# Side-chain swaps in a minibinder against RimI

Target, the bacterial ribosomal protein S18 acetylase RimI: MPIVRLGPQDGDRLRTLRLEALRDAPDAFGGTLEDAATRPADDWRRQLVDLATFFAVEEGRDVGMARAARHPSEPGTGELLSMWVAPAARGHGVGDALIAAIVDWARGEGLRRLVLDVGDANGPAVALYARNGFVATGNTGTLPPPRTHVREHQRARTL

Starting binder, 64 residues: MPKTFNEKLSDYSDEQKKDIFNAIKEAYKKGADLDEIKFKTGVKLTPEQKKEFYEAMENYVEER

Modelled complex:
């Protein structure tokens, strides 16, 4: 179960798995399938430059992803985002391995904290984050339109 | 190539960054009029700057 970091030339690879994730779990992400499906190839390349992107590979197939970036407004804080594990690969420790890769990235970046948002209804993701040291901060919100009915809580981990 | 949200924030103080990020994010989530955006720190953004931050927020959200 290798974790690989994608580079700017992997735009088609990123697009393929991101669209599958949005199709599978449309309420787990800020983005929508409709918007993502219409983005040009150059935008997928830009995303790979701007976001640290990690894929899990199992038996030659991309089975999970997660991304990380510096928080826009909190110095020393990184964001964990876009976590997804394919249904057939769930229960294999893929999410834990992706988190470990992002923690290593964040430490190498000199970050002291990681934050994420997770939907209140997403029990498996909440459990994954809890066992990996992410604790609720008390900050809440929702997904943006058109899914403002989806409630989320922020969780954070000290590095 | 358009600046990311982080790049647009680079010249603001930490308190201003939080203020701008939170205010633009809230306006984006509500679909609010850009003219209605208010800032707690007293930071002044032109209508064009507000529009630029709003567009950068669209990408920020869609990437999440």
């Amino acid at each position: 179960m290798p974790i690989v970091r994608l580079g700017p030339q992997d735009g088609d690879r990123l697009r393929t798995l991101r669209l599958e994730a949005l199709r599978d779990a449309p309420d787990a992400f800020g983005g929508t399938l409709e918007d993502a499906a219409t983005r040009p190839a150059d935008d997928w390349r830009r995303q790979l430059v701007d976001l640290a992107t990690f894929f899990a590979v199992e038996e030659g197939r991309d089975v999970g992803m997660a991304r990380a970036a510096r928080h826009p407004s909190e110095p020393g804080t990184g964001e964990l985002l876009s976590m997804w594990v394919a249904p057939a690969a769930r229960g294999h420790g893929v999410g834990d391995a992706l988190i470990a890769a992002i923690v290593d990235w964040a430490r190498g970046e000199g970050l002291r904290r990681l934050v994420l948002d997770v939907g209140d209804a997403n029990g498996p993701a909440v459990a994954l984050y809890a066992r990996n040291g992410f604790v609720a901060t008390g900050n809440t919100g929702t997904l943006p339109p058109p899914r403002t009915h989806v409630r989320e809580h922020q969780r954070a981990r000290t590095l | 190539m358009p600046k990311t949200f982080n790049e647009k924030l680079s010249d603001y103080s930490d308190e201003q960054k939080k203020d701008i990020f939170n205010a633009i994010k809230e306006a984006y989530k509500k679909g609010a009029d850009l003219d209605e955006i208010k800032f707690k720190t007293g930071v002044k953004l032109t209508p064009e700057q507000k529009k630029e931050f709003y567009e950068a927020m669209e990408n920020y959200v869609e990437e999440r």

The binder's first two helices lie against a target loop running from His71 to Ser73. Its third helix and C-terminus sit among the target's Arg18, Gly30, Gly31, Gln47, Leu51, Arg67 and Glu79. Every structure and outcome here is computed, and none rests on a measurement. Each step makes one or more swaps in the best binder so far, called the reference.

Step 1. Y60S shrinks a helix 3 tyrosine that rests against target Pro72 and Glu79 and hydrogen-bonds to the latter. The variant ranks worse and is dropped. Its placement is uncertain, but serine is probably too short to replace either the ring or its hydroxyl.

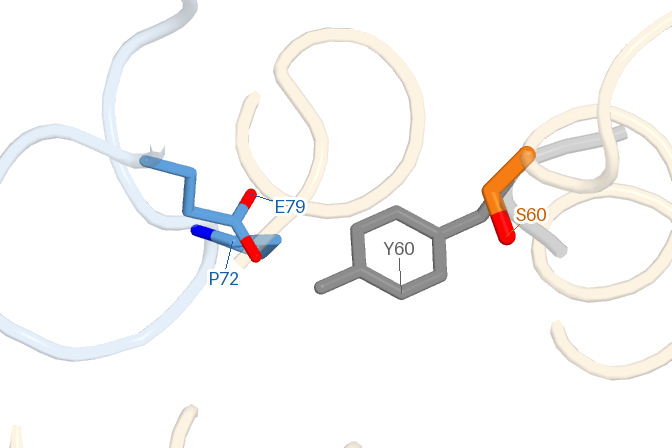
Y60S overlaid on the reference pose, with the old side chain gray, the new one orange and target Pro72 and Glu79 blue. These views use one predicted model apiece and draw its polar contacts as dashes; the text counts only contacts that most of the models share.

Step 2. K18L, Y28L and R64L come together. In helix 2, Lys18 touches target Ser73 and Tyr28 touches target Pro144; the terminal Arg64 forms a salt bridge with target Glu79 and leans on target Leu81. The trio underperforms badly in silico, with no dependable binding mode. Losing the salt bridge may contribute, though the swaps cannot be separated.

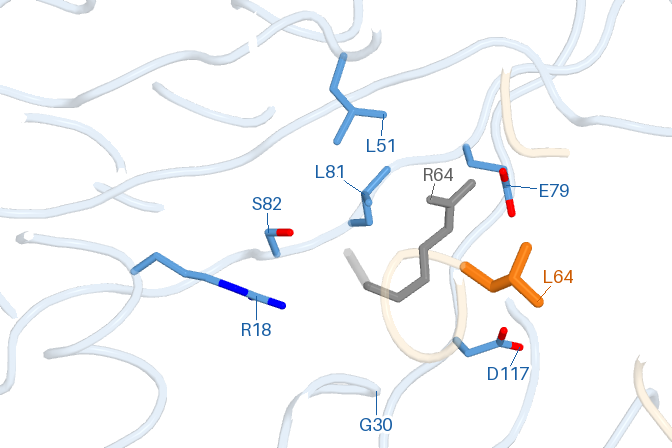
R64L overlaid on the reference pose, near target Glu79 and Leu81.

Step 3. N59T replaces a helix 3 asparagine that hydrogen-bonds to target Arg39. The ranking is about the same, so the reference stays. Thr59 finds no lasting partner, and target Arg46 trades its salt bridge from binder Glu63 to Glu7, which also nears the like-charged target Asp50. The original hydrogen bond appears dispensable.

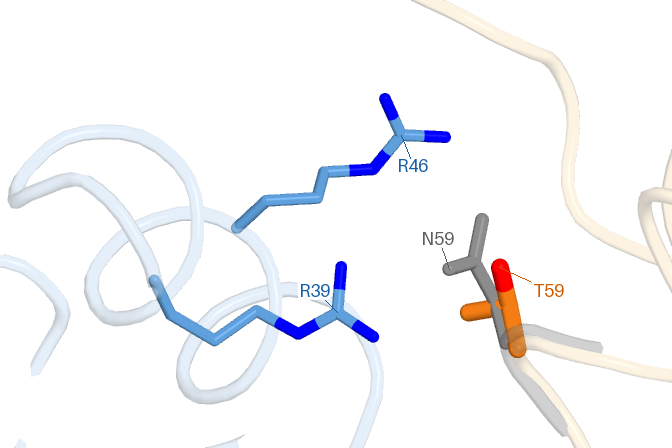
N59T beside target Arg39 and Arg46.

Step 4. V61T alters a helix 3 valine that nestles against target Gly30 and Pro144 while its backbone bonds to that of target Gly31. The swap is expected to reduce affinity and is discarded. No reliable pose emerges. Threonine has nearly valine's shape, so the likely cost is a hydroxyl where a methyl fits better.

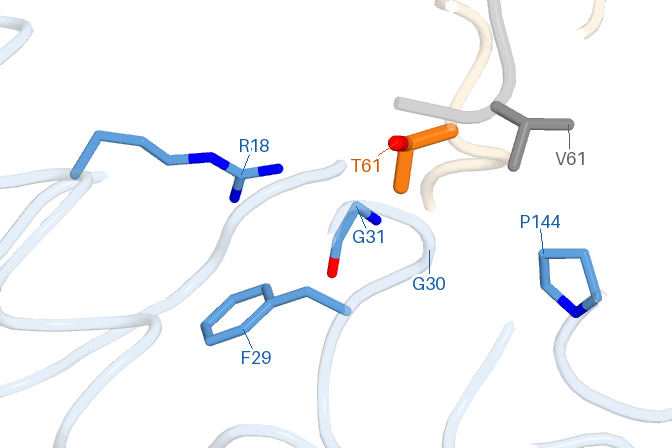
V61T overlaid on the reference pose, near target Gly30, Gly31 and Pro144.

Step 5. K18Q removes the charge from the helix 2 lysine lying against target Ser73. The variant ranks about level with the reference and is not adopted. Gln18 only grazes target Ser73 and Glu74, suggesting that the lysine's contact adds little.

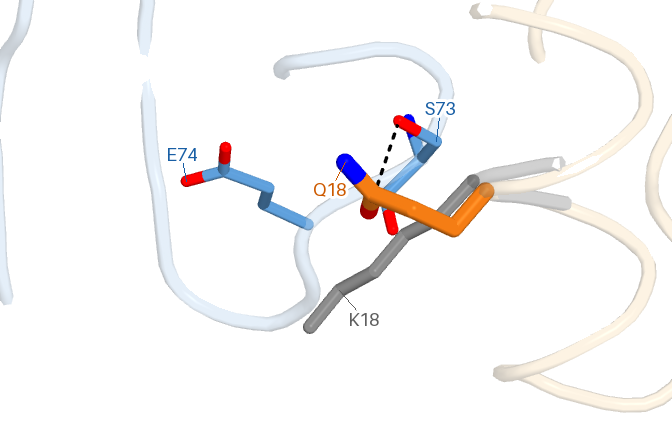
K18Q beside target Ser73 and Glu74.

Step 6. M1E puts an acid at the binder's N-terminus, where methionine rests on target Arg46. It underperforms in silico and is set aside. A salt bridge might seem plausible, but the variant cannot be placed reliably, and the contacts leave the loss unexplained.

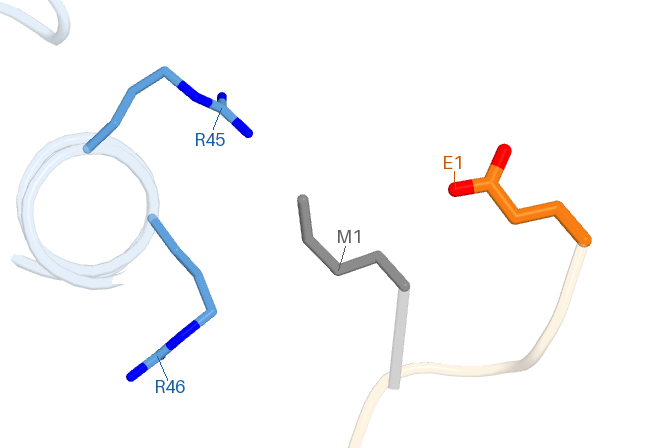
M1E overlaid on the reference pose, near target Arg45 and Arg46.

Step 7. E63D shortens a helix 3 glutamate. Its side chain pairs with target Arg46 and lies against target Gln47 and Leu51, while its backbone hydrogen-bonds to target Arg18, Arg67 and Ser82. Predicted affinity is essentially unchanged, and the reference stands. Asp63 loses the Ser82 bond and approaches the like-charged target Asp50, but keeps the other contacts, which apparently suffice.

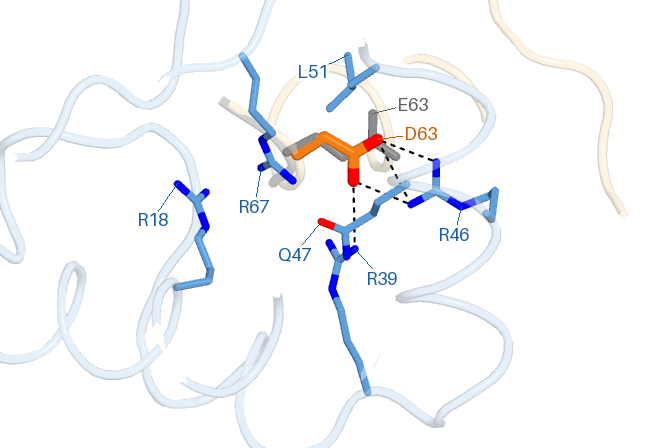
E63D among target Arg46, Gln47 and Leu51.

Step 8. E62P changes the neighboring glutamate, which contacts target Gly31 and the similarly charged Asp35 and bonds through its backbone to target Arg18. This ranks worse and is dropped. The new geometry is unresolved; proline, with its rigid ring and missing amide hydrogen, may distort a stretch that relies on backbone bonds.

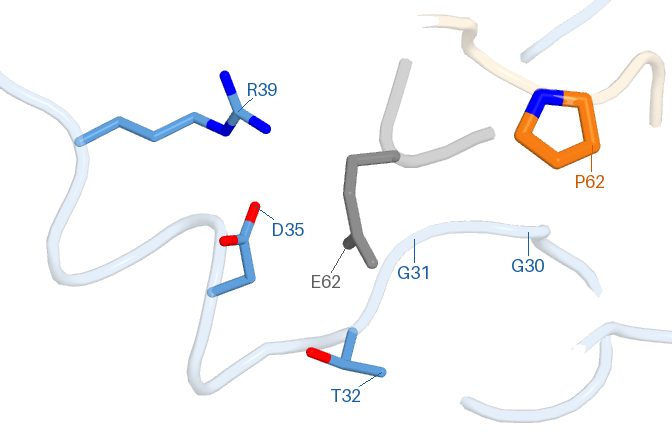
E62P overlaid on the reference pose, near target Gly31, Asp35 and Arg39.

Step 9. F5A removes a helix 1 ring that only brushes target Pro72. The swap is expected to reduce affinity sharply, and no trustworthy pose remains. So light a contact does not explain the loss. Perhaps the large side chain supports the binder's own helix packing.

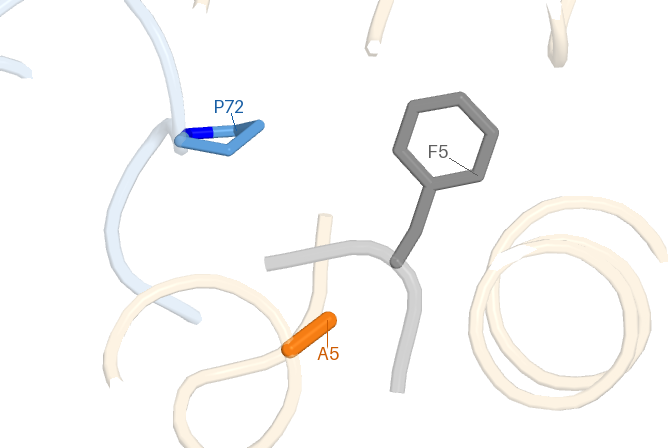
F5A beside target Pro72.

Step 10. M1F, F21I and R64M alter separate patches. Met1 touches target Arg46, Phe21 in helix 2 spans target His71 to Ser73, and Arg64 pairs with target Glu79. The combination ranks far worse, and its position on the target is unclear. Losing the broad Phe21 ring or the terminal side chain's charge could be responsible, but neither is isolated.

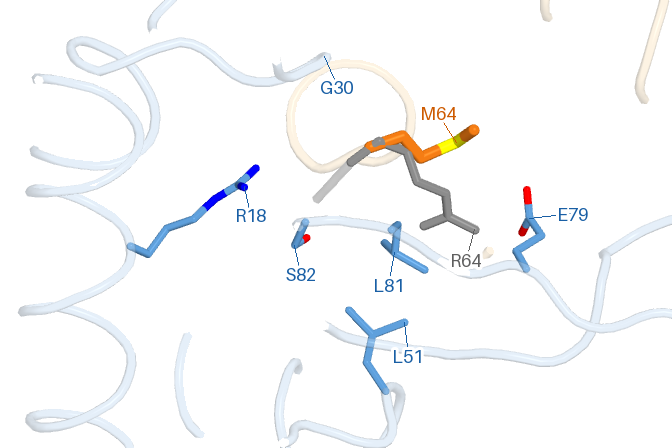
R64M overlaid on the reference pose, near target Glu79 and Leu81.

Step 11. E63L makes a hydrophobic residue of the glutamate that pairs with target Arg46 and contacts target Gln47 and Leu51. It outperforms the reference by a wide margin in silico and takes its place. Leu63 gives up the salt bridge but retains the packing and backbone bonds. Binder Glu62 gains a backbone bond to target Gly31, binder Lys29 pairs with target Glu152, and binder Lys18 leaves target Ser73. Leucine probably suits the surface near Leu51 because it avoids the cost of stripping water from a carboxylate.

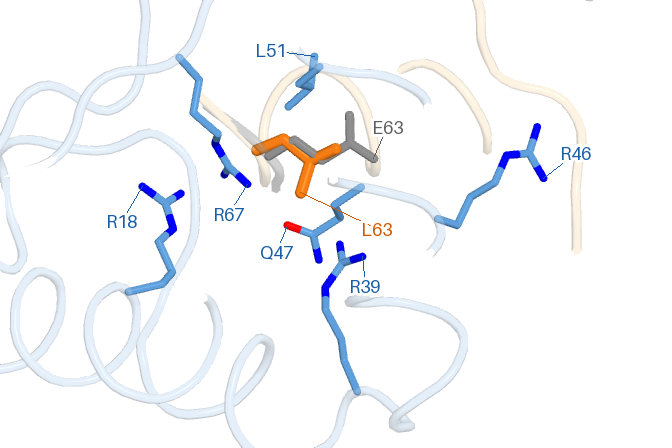
E63L among target Arg46, Gln47 and Leu51.

Step 12. R64N shortens and neutralizes the terminal side chain. In this reference, Arg64 contacts target Glu79 and Leu81, and its backbone bonds to target Arg18 and Gly30. The variant ranks far worse and has no well-defined pose. This lone swap suggests that arginine's reach, charge or both matter, consistent with steps 2 and 10.

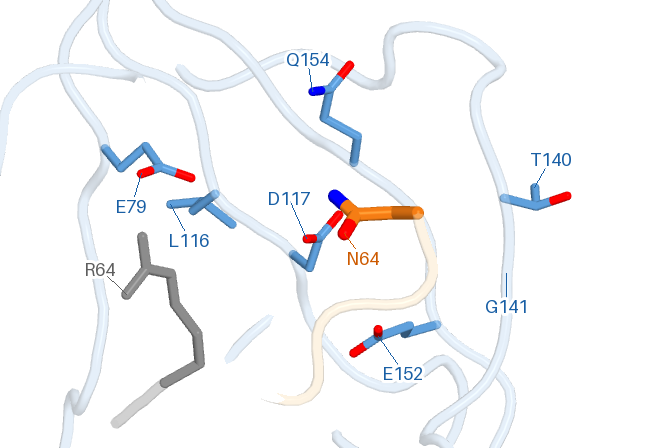
R64N overlaid on the reference pose, with target Glu79 and Asp117.

Step 13. M1G, D11P and E62Q are made together. Met1 lies against target Asp43 and Arg46, while Asp11, in a loop, has no regular target partner. Glu62 now pairs with target Arg39 but remains near target Asp35. The set ranks better and becomes the reference. Gly1 hardly reaches Arg46, and Pro11 stays off the interface. Gln62 rests against Asp35 and hydrogen-bonds to the backbone of target Thr32. The backbone bond to target Gly31 passes from binder position 62 to Val61, and the salt bridges to target Arg39 and Glu152 go. Relief of charge repulsion or a stiffer loop could help, but no swap earns sole credit.

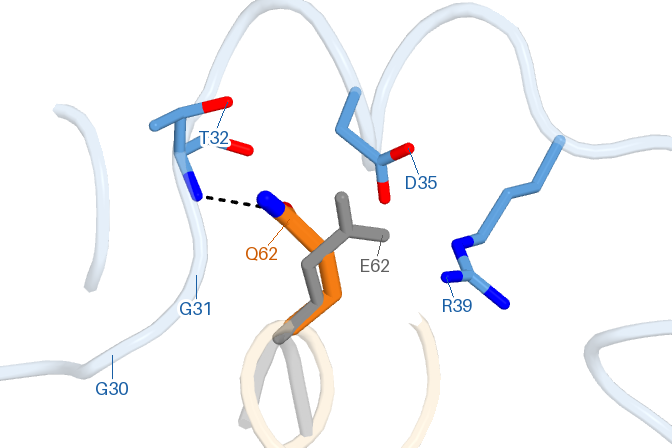
E62Q among target Gly31, Thr32, Asp35 and Arg39.

Step 14. T4I, N6Y and K17F add hydrophobic bulk. Thr4, just before helix 1, skims target Arg46 and Asp50; Asn6 in helix 1 touches target Pro72; Lys17 in helix 2 touches target Ser73. Together they are expected to reduce affinity greatly and are rejected. Ile4 grazes Asp50, Tyr6 has no stable partner, and Phe17 covers Pro72 and Ser73. Binder Leu9 loses Pro72 and binder Phe21 loses target His71, so the added bulk may unseat the helices from this loop.

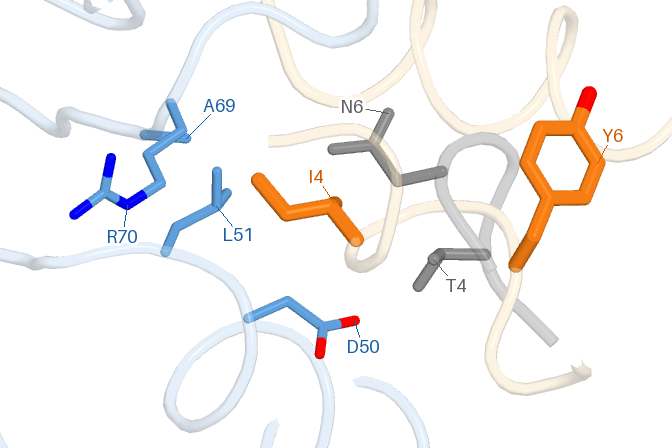
N6Y and T4I near target Asp50 and Arg70, with the old binder overlaid on the new pose.

Step 15. N6F, Q62N and L63Y affect both ends of the binder. Asn6 sits on target Pro72, Gln62 bonds to target Thr32, and Leu63 lies against target Gln47 and Leu51. The variant underperforms in silico, leaving the reference unchanged. Phe6 contacts target Arg70 and Pro72, Tyr63 hydrogen-bonds to target Asp43, and binder Pro2 and Lys3 join the interface. However, Asn62 loses Thr32 and takes over the bond to target Gly31 from binder Val61, which also leaves target Gly30. Binder Lys29 releases target Thr142. These losses may outweigh the gains.

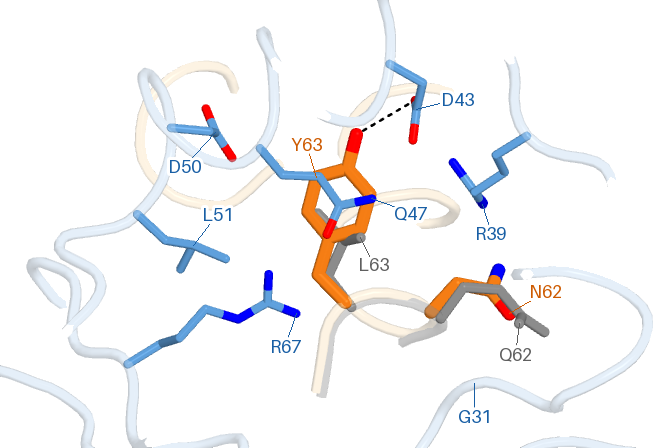
L63Y and Q62N among target Gly31, Asp43, Gln47 and Leu51.

Step 16. F5M puts a flexible chain in place of the helix 1 ring at the edge of target Pro72. The swap is expected to enhance affinity and is kept. Met5 settles against Pro72, and binder Arg64 gains a backbone bond to target Gly31. Methionine plausibly keeps the bulk that alanine lacks while fitting the proline better than phenylalanine does.

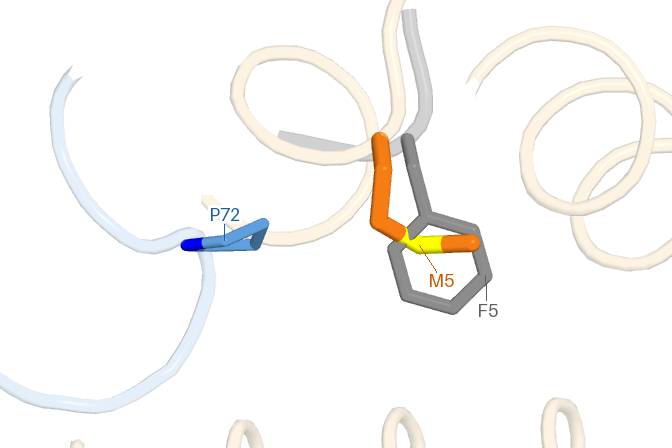
F5M beside target Pro72.

The best design carries M1G, F5M, D11P, E62Q and E63L. It ranks far better than the start and has a confidently predicted interface.

Final binder: GPKTMNEKLSPYSDEQKKDIFNAIKEAYKKGADLDEIKFKTGVKLTPEQKKEFYEAMENYVQLR

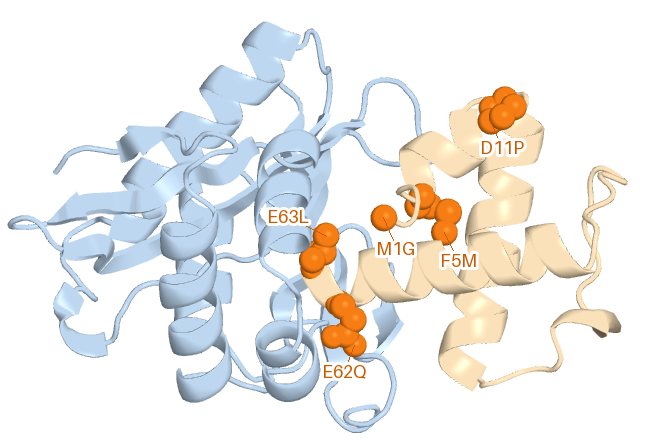
The final complex, with the target pale blue, the binder pale orange and the side chains that differ from the start as orange spheres.

The predictions favor a binder that holds RimI at two patches. At its C-terminus, they favor Tyr60 and Arg64 reaching target Glu79, nonpolar Val61 against target Gly30 and Pro144, and leucine over an acid at position 63. Neutral Gln62 suits the space beside target Asp35, though its evidence comes from combined swaps. The backbone here should stay available to target Arg18, Gly30, Gly31, Arg67 and Ser82.

Around target Pro72, the preferred surface combines a sizable, flexible hydrophobic residue at binder position 5 with Asn6, Leu9 and Phe21. Binder positions 18 and 59 tolerate the polar swaps tried. The predictions argue against small residues at 5 or 60, a hydroxyl at 61, proline at 62, glutamate at 1, replacing Arg64 and, less certainly, aromatic rings at 6.